The target is a DD-transpeptidase from Caudoviricetes, or possibly one domain of it: MDLLSIERIKTAHPSIRAKLLKDYTDANNKLGKGARLRLAYVYRSPQEQDLLYNRRPKITNAKGWQSIHNYGFAFDIVLLYDNDGNGTFEEASYSQIKDFDKDGLADWKEVTDLLKSRGWECGADWKKFKDAPHFQIPNAKNWREYKALIDAGKTITDNGIIYPKI

The starting binder is a 122-residue nanobody: QVQLVESGGGLVQAGGSLRLSCAASGLDISPYDLGWFRQAPGKEREFVAAIDLFGGTLYADSVKGRFTISRDNSKNTQYLQMNSLKPEDTAVYYCAAIPSFLVRPESLKEYWGQGTQVTVSS

Modelled complex:
Amino acid sequence: MDLLSIERIKTAHPSIRAKLLKDYTDANNKLGKGARLRLAYVYRSPQEQDLLYNRRPKITNAKGWQSIHNYGFAFDIVLLYDNDGNGTFEEASYSQIKDFDKDGLADWKEVTDLLKSRGWECGADWKKFKDAPHFQIPNAKNWREYKALIDAGKTITDNGIIYPKI
Amino acid sequence: QVQLVESGGGLVQAGGSLRLSCAASGLDISPYDLGWFRQAPGKEREFVAAIDLFGGTLYADSVKGRFTISRDNSKNTQYLQMNSLKPEDTAVYYCAAIPSFLVRPESLKEYWGQGTQVTVSS
């Protein structure tokens, strides 16, 4: 298991942490020896979101508060590989066709199929503005609804992160 | 050639402090997440602390409140300030530079240091 990902799961909205940890673990266990699932992001602050919005070339259309990541209900995946067998996972890849364990299935598909089977919504399936690494809770509310909860003081605070109370 | 080199390790009495440094060469750390991991004899490697490119930090529960990670991009270096050290903190400490940003090329490399020994005597 990827140690950084385990810590990042603790930044998810408190209501989904246990499920995310279990589903991350099961998805990572689909990968062969020498491949590992990493959560590249879970929570992203509104300030971080603004920095991403302003990055060129353009990466996102979402300003601060306008991403489900800003409320702890989303995560992004990346695959890590130990290409030299030394126990360090030195390559990060978003390849959707790589088959490191040579089992006839792309590593990306093995992970994403499991995550979708657990009810996570995948950004690769969106009709517009596809985001293949992105996952989030099913039936996420519009960001304005989550922001309104925060503005009204209907919040949970944990480790300096403010989440909407649902 | 990319190198991450840890320094500042050594022997210290319980309750003491150490400051670890991890200097990078051949790599600009600015677009990386940075982290510290440790491995005690006979134990699996464990997470200690991380700092993202925005300055956001994560700490293992066992070190929270005692350890502080920081970065200085102008010196291409990250630091781990370790206060109130305990014998249980005895380990080899490894620094890492981890690709973290939403710019997602097909393959990005993660870099690791060779480790520095920290020994906390009772």

The site combines target helices bearing L3, L4, E7, R8, E48 and L52, strands bearing R38, Y41 and A92, and loops bearing R55, I59, E90 and Y94. Numbering runs sequentially along each chain, without an antibody scheme. All structures here are models, and every verdict on binding is computed from them rather than measured. Each step modifies the running best and is compared with it.

Problem: What does F54L do in the binder's CDR2 loop?

Solution: Predicted affinity rises, and the change is kept. Leucine packs against target E48 and L51 just as phenylalanine did, so the smaller, more flexible side chain may simply fit this helix better.

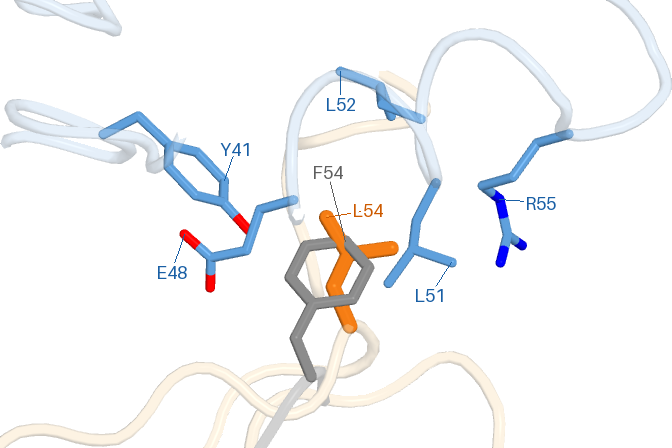
F54L beside target E48, L51 and L52, with the old side chain gray, the new one orange and target residues blue. Dashes in these pictures mark polar contacts in a single prediction; the text follows the consensus of the predictions, so the two can differ.

Problem: How does L58D fare, also in CDR2?

Solution: Predicted binding is far weaker. Leucine rested against target E7 and R8, while the variant has no reliable pose. Aspartate probably sacrifices that packing and brings a negative charge near E7.

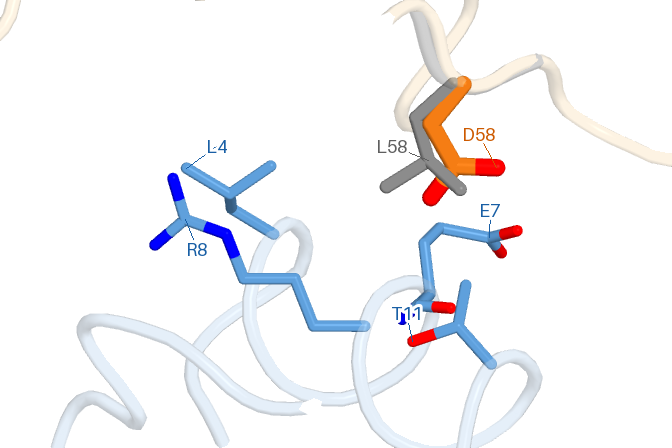
L58D, overlaid on the earlier pose, near target E7 and R8.

Problem: What about L53F, another CDR2 change?

Solution: This is expected to be a stronger binder and becomes the running best. Leucine only grazed target R55, whereas the ring lies against Y41, L52 and R55, plausibly filling spare room. Nearby, binder F101 trades target A40 and Y94 for L52 and I59, and binder L54 leaves target L51.

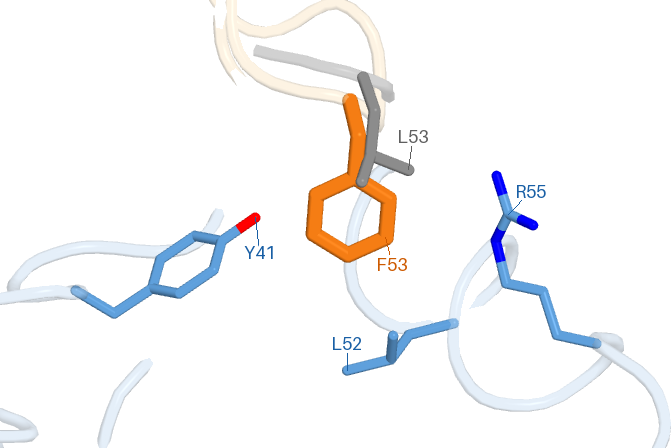
L53F with target Y41, L52 and R55.

Problem: How does the site respond to L58F?

Solution: Predicted affinity falls sharply. The model cannot place this variant with confidence, so no new contacts can be read. Since aspartate also fared badly, the surface at target E7 and R8 seems to need leucine's shape as well as its nonpolar character.

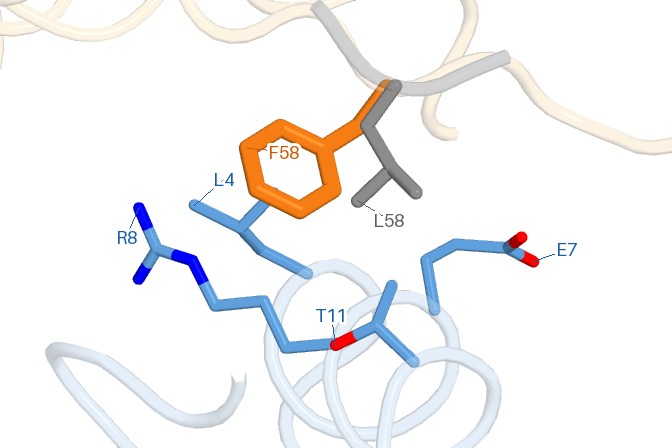
L58F near target E7 and R8.

Problem: What happens with L54N?

Solution: Predicted binding is much weaker, with no dependable pose. In the running best, leucine packs on target E48 and L52. Asparagine is similar in size but polar, and likely a poor partner for this leucine-rich stretch.

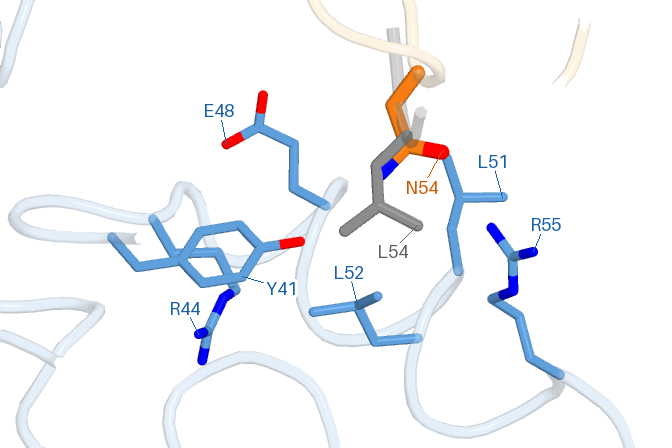
L54N near target E48, L51 and L52.

Problem: What is the effect of D33W in CDR1?

Solution: Predicted affinity drops steeply. Aspartate formed a salt bridge with target R8, which tryptophan hardly reaches. Binder F53 also loses target Y41 and L52, and binder L54 shifts from target L52 to L51. The bulky ring appears to cost both a charge pair and neighboring packing.

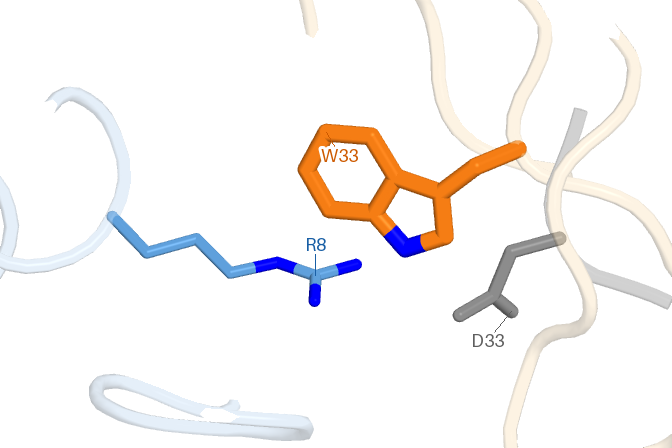
D33W beside target R8.

Problem: What does S30D do in the same loop?

Solution: Predicted binding is stronger, and the change carries forward. Serine had no consistent partner, but aspartate forms a salt bridge with target R55, the likely source of the gain. Binder L54 also regains target L51, while binder K109 leaves target E90.

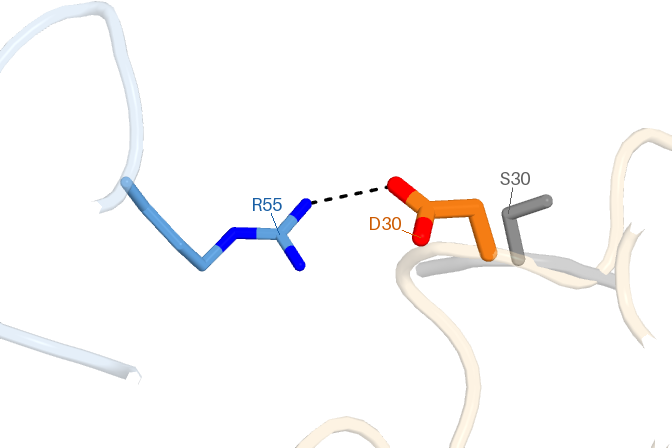
S30D beside target R55.

Problem: How does E110H fare in CDR3?

Solution: The variant is expected to be a weaker binder. Histidine keeps the packing and backbone pairing with target E90 and adds a hydrogen bond to its backbone. However, the salt bridge with target R38 becomes a hydrogen bond, and binder K64 loses its bond to target N159. Either loss may contribute.

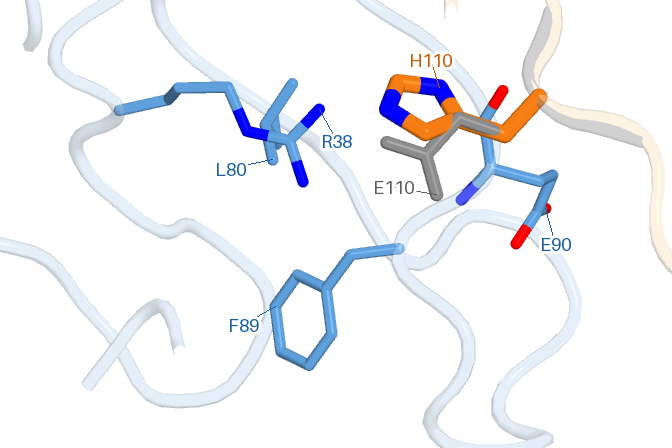
E110H with target R38, F89 and E90.

Problem: What follows from G56P in CDR2?

Solution: Predicted affinity falls a long way. Glycine's backbone hydrogen-bonded to target E48, whereas proline only presses against it, and binder K64 loses target N159. Proline lacks a backbone NH and restricts the loop's shape, which could explain the cost.

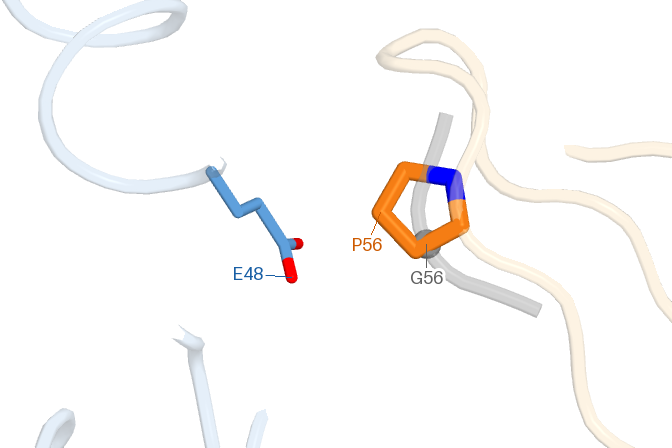
G56P beside target E48.

Problem: What about L108F in CDR3?

Solution: Predicted binding weakens. Phenylalanine retains leucine's backbone hydrogen bond and packing with target A92 and also reaches target Y94. These contacts do not explain the decline.

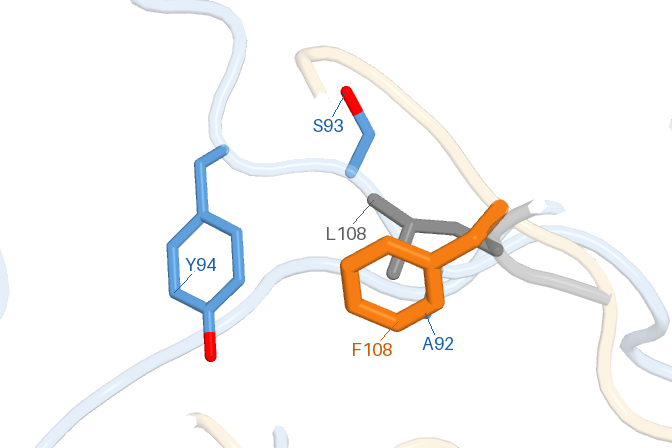
L108F with target A92, S93 and Y94.

Problem: How does L58F behave with S30D now in place?

Solution: Again, predicted binding is far weaker. Leucine's packing on target E7 and R8 gives way to an uncertain pose, suggesting that the added salt bridge cannot offset a poor fit here.

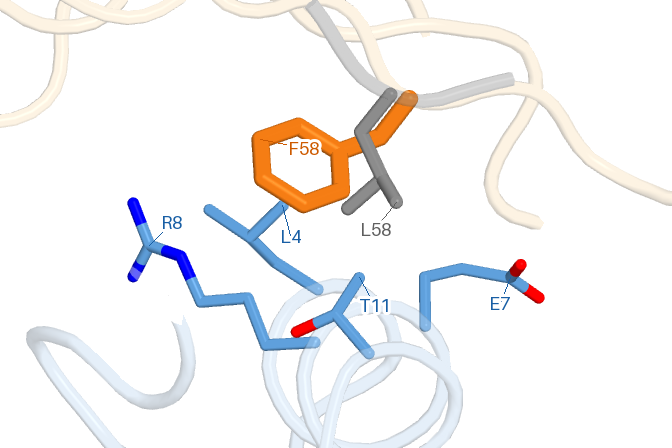
L58F near target L4, E7, R8 and T11.

Problem: What does Y59F do in CDR2?

Solution: Predicted affinity is essentially unchanged, and tyrosine stays. Both rings merely brush target E7, so the hydroxyl seems to matter little.

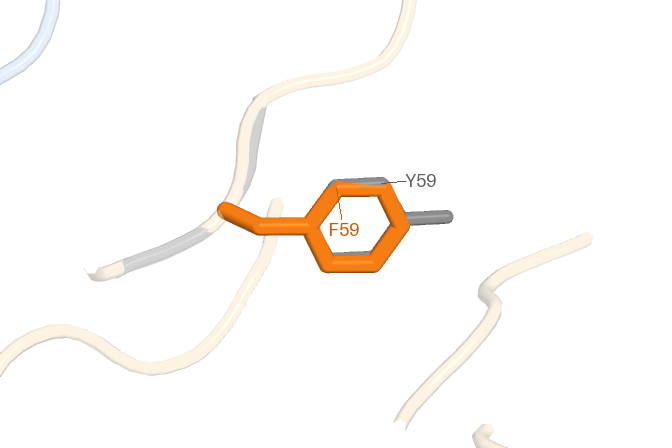
Y59F, with no target residue near enough to be drawn.

Problem: What happens with G56R?

Solution: A much weaker binder is expected. Arginine replaces the backbone hydrogen bond to target E48 with a salt bridge, but binder F53, L54 and K64 lose target R55, L52 and N159, respectively. Taken with proline, this suggests the loop needs glycine's small size or backbone freedom.

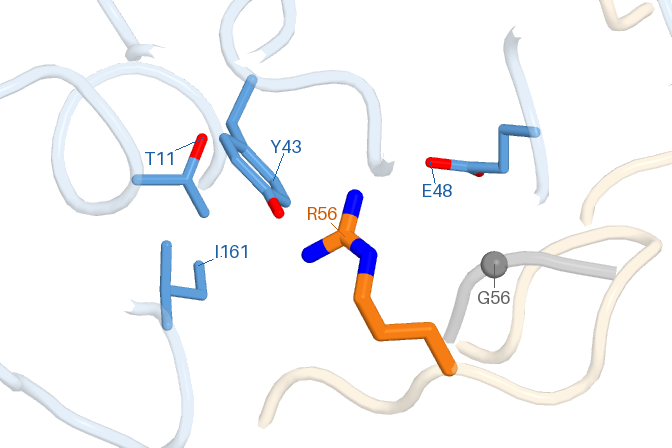
G56R with target T11, Y43, E48 and I161.

Problem: How does D52S play out in CDR2?

Solution: Predicted affinity climbs, giving a new running best. Aspartate sat close to the like charge of target E48. Serine hydrogen-bonds to that glutamate instead, apparently turning repulsion into attraction.

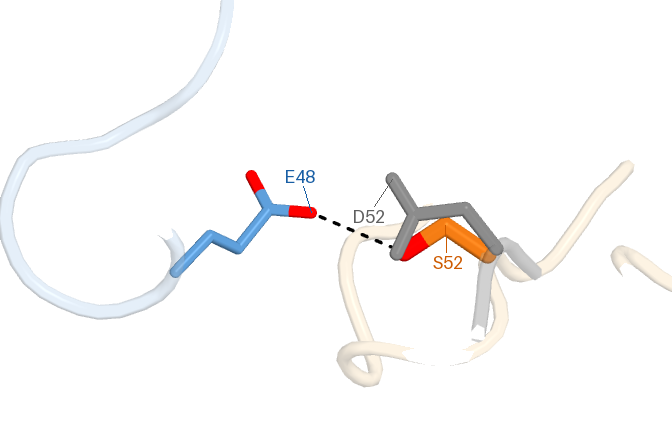
D52S beside target E48.

Problem: What comes of D30S/L54F, which restores two starting residues?

Solution: Predicted binding is much weaker. Serine gives up the salt bridge with target R55, and phenylalanine keeps target E48 and L51 but misses L52. Binder F53 and G56 also lose target Y41 and E48, respectively. This agrees with the earlier single changes, though their shares here cannot be separated.

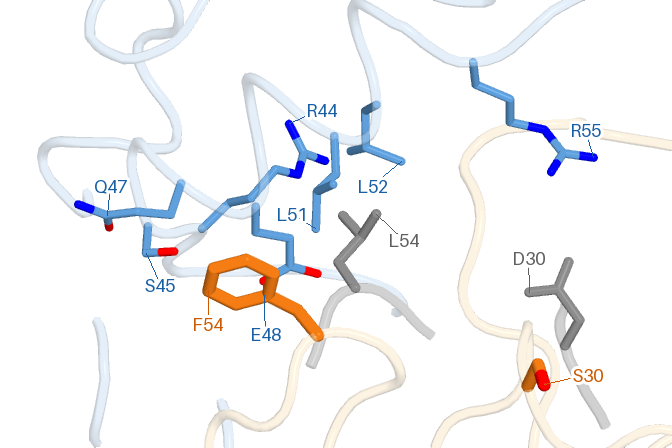
D30S/L54F near target E48, L51, L52 and R55.

Problem: What does P105V/E110Q do in CDR3?

Solution: Predicted affinity rises, and both changes are kept. Valine packs on target I59, where proline had no steady contact. Glutamine still pairs with and packs on target E90, but meets target R38 through a hydrogen bond instead of a salt bridge. Binder I98, P99 and R104 gain target L4, A92 and Y94, while binder F53, G56 and L108 lose contacts with target Y41, E48 and A92. Neither change was tested alone, so neither can take the credit.

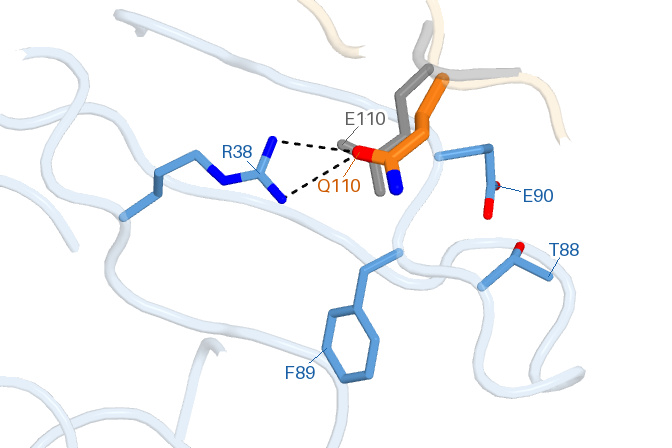
E110Q with target R38, T88, F89 and E90.

The best design overall carries S30D/D52S/L53F/F54L/P105V/E110Q, has a confidently modeled interface and is predicted to bind far more strongly than the start: QVQLVESGGGLVQAGGSLRLSCAASGLDIDPYDLGWFRQAPGKEREFVAAISFLGGTLYADSVKGRFTISRDNSKNTQYLQMNSLKPEDTAVYYCAAIPSFLVRVESLKQYWGQGTQVTVSS

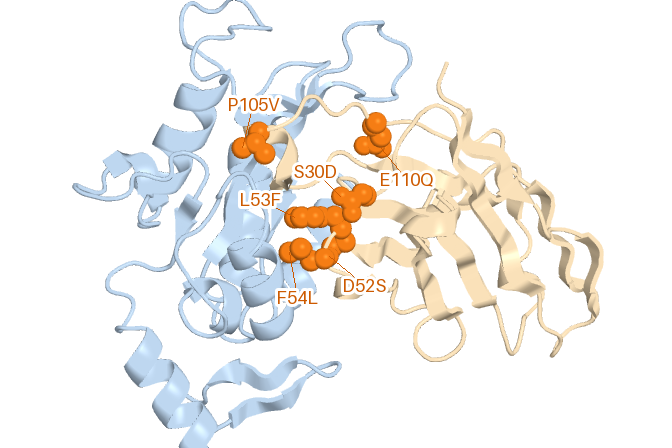
The final complex, with the target pale blue, the binder pale orange and the side chains that differ from the start as orange spheres.

For this target, the predictions favor aspartates at binder positions 30 and 33, facing target R55 and R8, and a small, neutral hydrogen-bonding residue at 52, facing target E48. They favor an aromatic ring at binder 53 against target L52 and R55, leucine at 54 along the E48 helix, glycine at 56, and leucine at 58 against target E7 and R8.

In CDR3, the favored design has valine at 105 on target I59 together with glutamine at 110 by target R38 and E90. It also relies on contacts from residues never varied: binder F37 and F47 cover target L3 and L4, F101 packs around target Y41 and L52, and D61 and R104 form salt bridges with target K10 and D131.

The predictions argue against an acid at binder 52 or 58, asparagine at 54, proline or arginine at 56, histidine at 110, and large rings at 33, 54, 58 or 108. An extra contact seems to help only when the surrounding loop can accommodate it.